# Designing a minibinder against ADAMTS like 1

Our target was ADAMTS like 1: MSPVLDKDTLWDAWGSWSECSRTCGGGASYSLRRCLSSKTCEGQNIKYRTCSNVDCPPDAGDFRAQQCSAHADVRYLGQYHEWLPVYNDPDNPCALKCKAKGSGLLVELAPKVLDGTRCYTESLDMCISGVCQVGGKPRGFLGFFDCICIVRHFLM

We started from this minibinder: QSQIEMLYEAFKQNPDDAAIQRFFFNDAIRLIQRYGVDGPEGRAALRLMLEVKDRFSASQRAVIERFQ

Computed backbone of the complex, before any changes:
């Protein structure tokens, strides 16, 4: 029987972050760890972060719209539809809700959007596994490229 | 233990986590595409995917079947 003192049950260090799921417009990466104890460690063995917060080229299109349009080749109630994205859903911004062009039929085509989909328009927060996560801070041209610690924003 | 094996174990422990499922699918497919199904890394990745293929969508399974 293993000791009951949790300080003797240790996780291995978190591994390297995976490559981001996307190269622009929002994505997610993961890191893994192993429990070093012969018994179950408390907590999760995987964690996520947001990544690729830079905008895609203008002609790349919107990631949520792409997810809706990917359902165009699958019948819904016996018909094919052109699906348009629903943004800023107050009930669940991380569900894939789409609207059929023409009829206006509103359908949740998937319970979760793909990881890295923005939760809201005008926000860097992104959905990971259906949960809205705080996005990365925007990289300001003036601050982060000059590498002057506490005075990055004021000294050049 | 390779990163794909650790991710596979995390997927098995968290079957309702869509992010793990998509990461595992994509990373395993990347290994197969990079090394081929005849290479040891590709064969191992394909074998792991097949052990849990019932957890994938129909479209994902169709992709896996292209390598069988």
């Amino acid at each position: 029987m293993s000791p009951v003192l949790d300080k003797d049950t240790l996780w291995d260090a978190w591994g390297s972050w995976s490559e981001c799921s996307r190269t622009c417009g929002g994505g997610a990466s993961y890191s893994l760890r192993r429990c070093l104890s012969s018994k179950t460690c408390e907590g999760q063995n995987i964690k996520y972060r947001t990544c690729s917060n830079v905008d895609c080229p203008p002609d790349a299109g919107d990631f949520r719209a792409q997810q809706c349009s990917a359902h165009a080749d699958v019948r819904y109630l016996g018909q094919y539809h052109e699906w348009l994205p629903v943004y800023n859903d107050p009930d669940n911004p991380c569900a894939l809700k789409c609207k059929a062009k023409g009829s206006g039929l509103l359908v949740e085509l998937a319970p979760k959007v793909l990881d890295g989909t923005r939760c809201y328009t005008e926000s860097l927060d992104m959905c990971i596994s259906g949960v809205c996560q705080v996005g990365g801070k925007p990289r300001g041209f003036l601050g982060f490229f000059d590498c002057i610690c506490i005075v990055r924003h004021f000294l050049m | 233990q390779s990163q794909i094996e650790m991710l596979y174990e995390a997927f098995k422990q968290n079957p309702d986590d869509a992010a793990i499922q998509r990461f595992f699918f994509n990373d395993a497919i990347r290994l197969i595409q990079r090394y081929g199904v005849d290479g040891p890394e590709g064969r191992a990745a394909l074998r792991l995917m097949l052990e849990v293929k019932d957890r994938f969508s129909a479209s994902q399974r169709a992709v896996i079947e292209r390598f069988q």

Every structure and outcome here was computed by a prediction model, and none was measured at the bench.

## Ala19 to Asn and Ala58 to Arg

The first variant changed binder Ala19, which rested against target Tyr48 and Ser129 from helix 2, and binder Ala58, in helix 4, which had no regular partner. The pair came out ahead in the prediction and became the running best.

The binder shifted, and Asn19 hydrogen-bonded to the backbone and side chain of target Asp115, while Arg58 reached target Asp73. Binder Arg30 gained a salt bridge to target Glu19, and binder Gln13 and Asp17 lost hydrogen bonds. With so much changing, neither substitution could claim the credit alone.

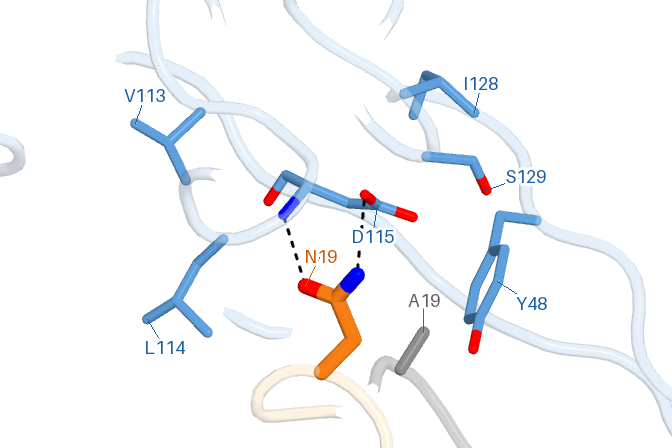
Binder Ala19 to Asn, with the old side chain gray, the new one orange, and target residues including Tyr48, Asp115 and Ser129 blue. Only one of the repeated predictions is pictured each time, with dashes for its possible hydrogen bonds; only those that persist from model to model count as bonds in the text.

## Asn19 to Ile and Gln33 to His

Both substitutions fell in binder helix 2, where Asn19 touched target Tyr48 and Asp115 and Gln33 made no consistent contact. This variant underperformed badly in silico and was dropped.

The model could not place the binder reliably. Isoleucine's lack of side-chain hydrogen bonding was a plausible cause, although His33 may have contributed.

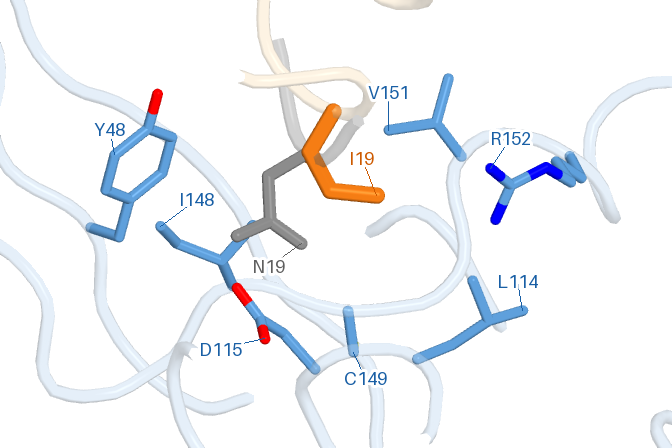
Binder Asn19 to Ile, shown with target Tyr48, Leu114 and Asp115.

## Leu7 to Phe

Over in helix 1, binder Leu7 lay against target Tyr30 and Leu32. Phenylalanine here was predicted to be strongly deleterious, so leucine stayed.

No dependable binding arrangement emerged, leaving us without contacts to read. Perhaps the larger, rigid ring fitted poorly against this target strand.

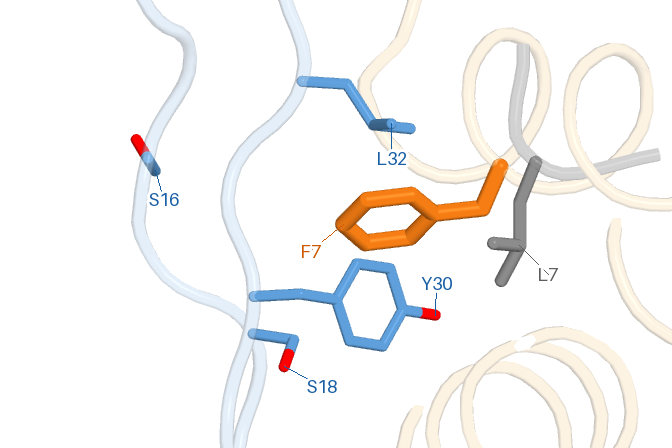
Binder Leu7 to Phe, with target Tyr30 and Leu32.

## Phe23 to His

Binder Phe23, in helix 2, covered target Ser21, Ala28, Ser29, Tyr30 and Tyr48. Swapping it for histidine was predicted to stabilize the complex, and we had a new running best.

The smaller ring kept target Ala28, Tyr30 and Tyr48, while binder Gln3 lost its hydrogen bond to target Tyr30. Those contacts did not explain the gain, though a polar ring may have suited a site near target Asp115.

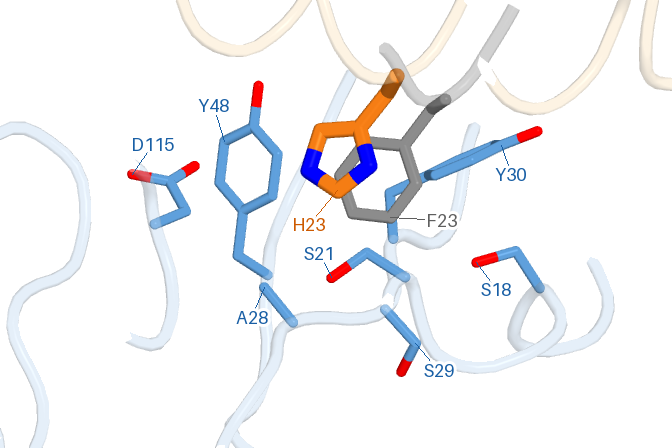
Binder Phe23 to His, among target Ala28, Tyr30, Tyr48 and Asp115.

## Leu7 to Phe and Asn19 to Lys

This variant changed binder Leu7, beside target Tyr30 and Leu32, together with binder Asn19, which at this stage simply leaned on target Tyr48 and Asp115. It came out far behind in the prediction, and neither substitution was kept.

The binder's placement was uncertain. Since Phe7 had already done similar damage alone, we learned little about lysine.

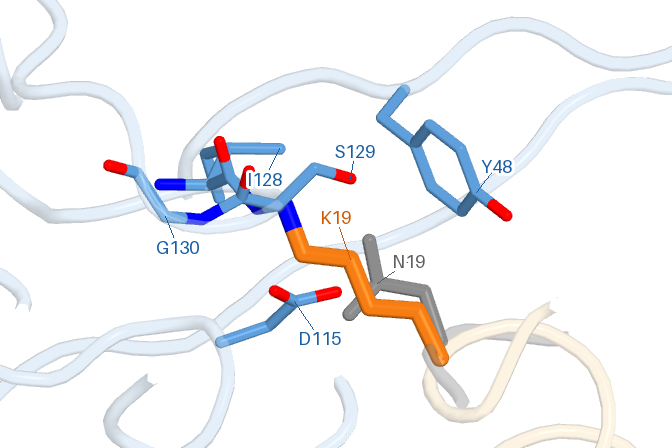
Binder Asn19 to Lys, overlaid on the earlier design's pose, with target Tyr48, Asp115 and Ser129.

## Asn19 to Arg

Next, binder Asn19, still against target Tyr48 and Asp115, changed on its own. The arginine variant was expected to be a weaker binder than the running best and was set aside.

Arg19 touched target Tyr48 and Ser129 but lost Asp115, and binder Gln3 picked up target Ser18. You might have expected a salt bridge to that aspartate, yet none appeared. Arginine was probably too long to present its charge in the right place.

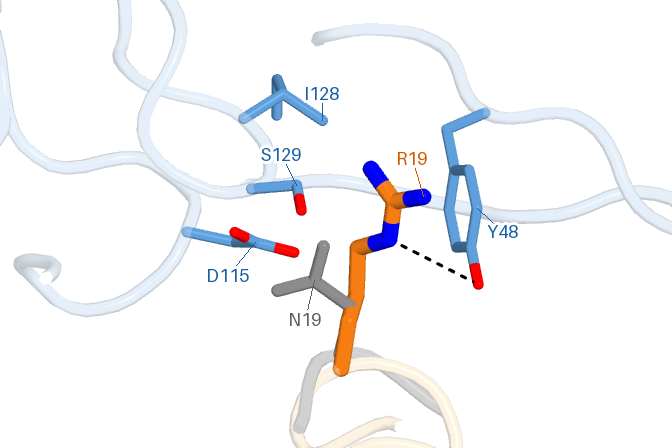
Binder Asn19 to Arg, with target Tyr48, Asp115 and Ser129.

## Ile20 to Leu

One position along helix 2, binder Ile20 sat on target Ile46. Its isomer leucine outperformed it in silico and joined the running best.

Leu20 only grazed target Ile46 and Tyr48, so closer contact was no explanation. Leucine generally suits helices better than beta-branched isoleucine, and the benefit may have arisen within the binder.

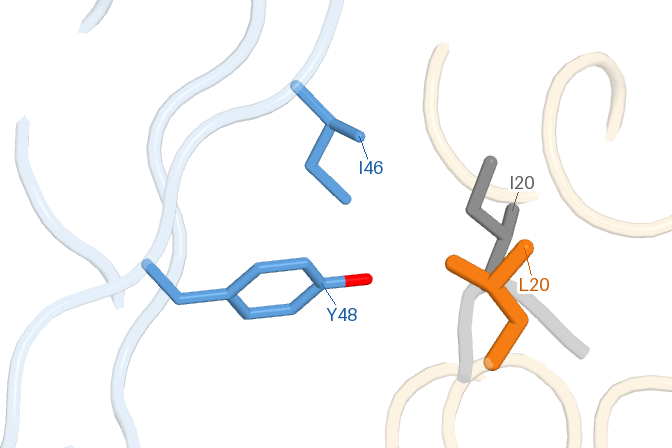
Binder Ile20 to Leu, with target Ile46 and Tyr48.

## Arg58 to Asn

Out in helix 4, binder Arg58 just brushed target Asp73. Shortening it to asparagine was predicted to be neutral, and the running best kept arginine.

Asn58 found no lasting partner, so the contact seemed dispensable. That hinted that Asn19 had mattered more in the first variant, although alanine was never restored here to check.

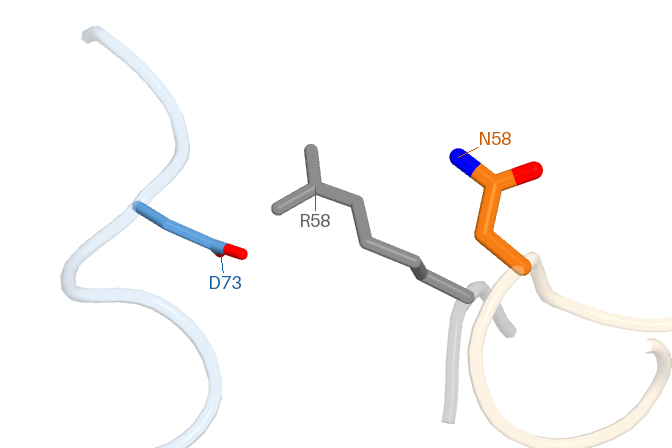
Binder Arg58 to Asn, with target Asp73.

## Arg30 to Met

From helix 2, binder Arg30 formed a salt bridge with target Glu19 and a hydrogen bond to the backbone of target Cys20. Methionine was predicted to destabilize the complex and was not adopted.

Met30 retained only a glancing contact with the glutamate. It offered a long, flexible chain without arginine's charge or hydrogen-bond donors, which were probably what this target loop needed.

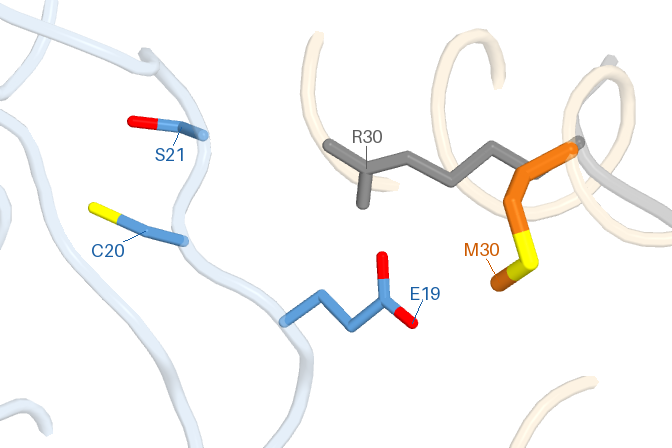
Binder Arg30 to Met, with target Glu19, Cys20 and Ser21.

## Ala10 to Val

Back in helix 1, binder Ala10 made faint contact with target Leu32 and Asn45. Valine was predicted to be beneficial and was carried forward.

It touched the same residues just as lightly, while binder Leu7 lost target Leu32. Extra hydrophobic bulk may have filled some space, but the contacts gave no clear explanation.

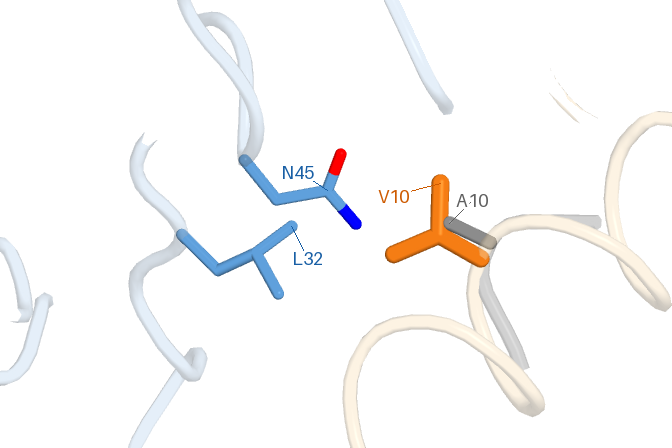
Binder Ala10 to Val, with target Leu32 and Asn45.

## Leu7 to Phe, alongside Val10

Binder Leu7 now rested only on target Tyr30, and phenylalanine was tried in this new setting. It underperformed the running best in silico, so leucine remained.

This time we could see the ring, touching target Tyr30, Leu32 and Ile46. Binder Asp17 gained a salt bridge to target Lys112, while binder Arg34 lost one to target Glu19. Accommodating the ring may have disturbed the fit elsewhere, a reminder that wider contact can come at a cost.

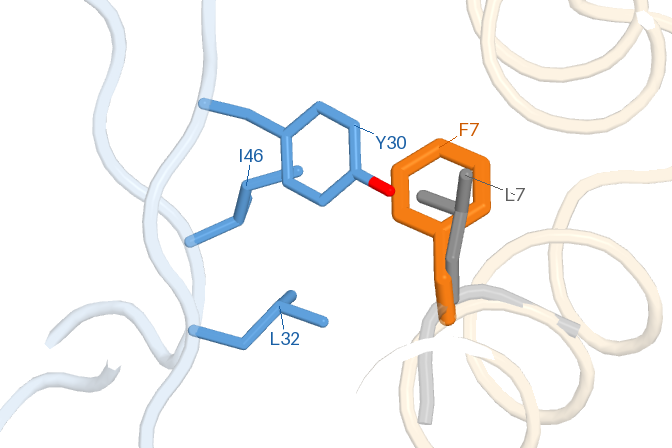
Binder Leu7 to Phe, with target Tyr30, Leu32 and Ile46.

## Asn19 to Phe

By now binder Asn19 nestled against target Leu114 and Asp115, hydrogen-bonding to the target backbone at Val113 and Asp115 and to the Asp115 side chain. With phenylalanine there, the design was expected to be a much weaker binder, and it was discarded.

The model settled on no trustworthy pose. A bulky, nonpolar ring could not have supplied those hydrogen bonds and probably crowded the loop.

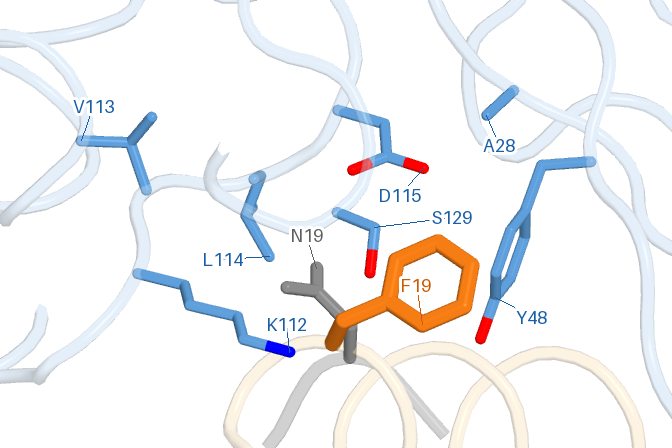
Binder Asn19 to Phe, with target Tyr48, Val113, Leu114 and Asp115.

## Asn19 to Gln

Binder Asn19, with those same bonds to target Val113 and Asp115, then became glutamine. The variant came out behind in the prediction, leaving the running best unchanged.

Gln19 kept the backbone hydrogen bonds and reached target Lys112, but lost the bond to the side chain of target Asp115. One extra methylene apparently put the same amide in a less useful position.

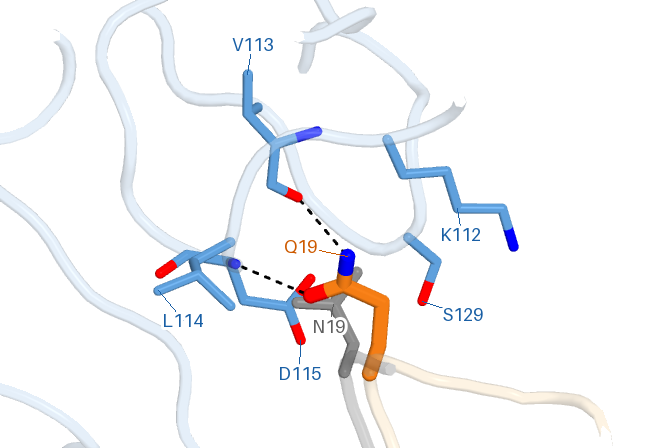
Binder Asn19 to Gln, with target Lys112, Val113, Leu114 and Asp115.

## Met6 to Glu and Arg30 to Asn

Binder Met6, in helix 1, stretched across target Leu32, Arg33 and Arg34, while binder Arg30 held target Glu19 and Cys20. Replacing both was predicted to destabilize the complex severely, and neither substitution survived.

Glu6 made a salt bridge to target Arg34 but gave up Leu32 and Arg33, and Asn30 scarcely reached target Glu19. The new charge pair apparently could not repay the losses, though we could not divide the blame between the positions.

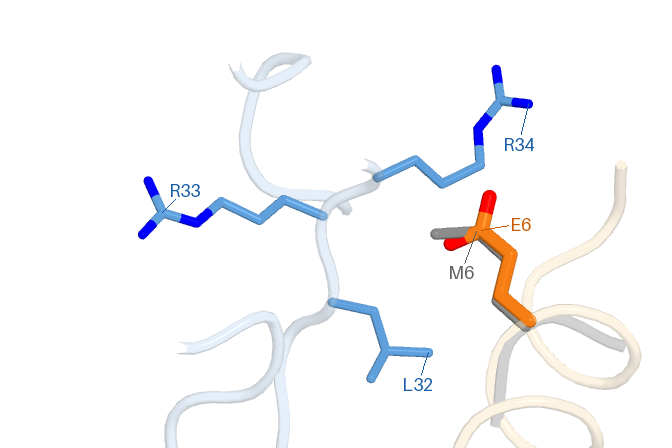
Binder Met6 to Glu, with target Leu32, Arg33 and Arg34.

## Leu7 to His

Binder Leu7, against target Tyr30, was next exchanged for histidine. This variant fell far behind in the prediction and was not kept.

His7 touched target Tyr30 and hydrogen-bonded to it, but the binder shifted. Despite new contacts elsewhere, binder Gln3 and Asp27 both lost hold of that tyrosine. Taken with phenylalanine, this suggested that rings, polar or not, fitted here less well than leucine.

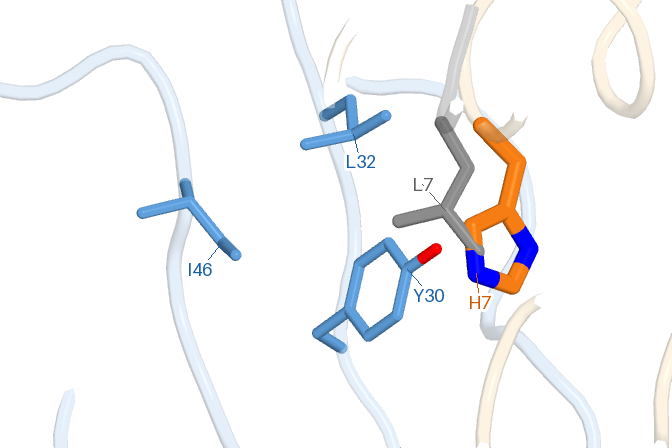
Binder Leu7 to His, with target Tyr30, Leu32 and Ile46.

## Arg22 to Tyr

Binder Arg22, in helix 2, leaned on target Leu114. The tyrosine variant outperformed the running best in silico and replaced it.

Tyr22 kept that contact and added target Ser21 and Phe63. Binder His23 also met target Asp115, and binder Asn26 hydrogen-bonded to the backbone of target Ser21. An aromatic ring probably matched this partly hydrophobic patch better, helping the helix settle.

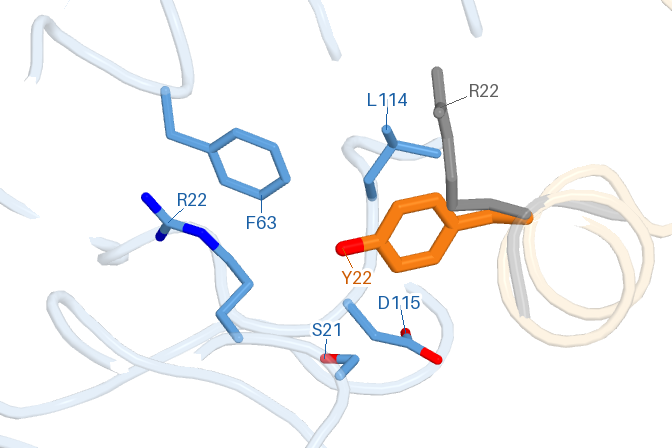
Binder Arg22 to Tyr, with target Ser21, Phe63 and Leu114.

## What the predictions favored

That variant was the overall best: QSQIEMLYEVFKQNPDDANLQYHFFNDAIRLIQRYGVDGPEGRAALRLMLEVKDRFSRSQRAVIERFQ

It carried Ala10 to Val, Ala19 to Asn, Ile20 to Leu, Arg22 to Tyr, Phe23 to His and Ala58 to Arg. It came out far ahead of the starting design in the prediction, with a confidently modelled interface.

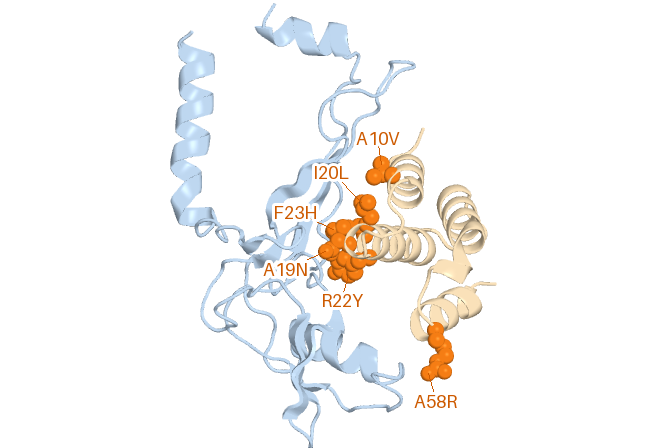
The final complex, with the target pale blue, the binder pale orange, and side chains that differ from the start as orange spheres.

So what did this target want? Binder helix 2 carried most of the interface. There, the predictions favored a short amide, Asn19, against the target loop from Val113 to Asp115, and an aromatic Tyr22 against target Phe63 and Leu114. They preferred leucine at binder position 20 and the small polar ring of His23 between target Tyr30 and Asp115. They also favored a positive Arg30 opposite target Glu19. Binder Asn26, Asp27 and Arg34 added polar contacts but were never varied.

On binder helix 1, the predictions favored nonaromatic, hydrophobic side chains: Leu7 on target Tyr30, Val10 nearby and, less certainly, Met6 along target Leu32 to Arg34. Binder Arg58 ended in a salt bridge with target Asp73, but had seemed optional when tested.

The choices to avoid, according to the predictions, were rings at binder position 7, longer or nonpolar replacements for binder Asn19, and loss of the positive charge at binder position 30.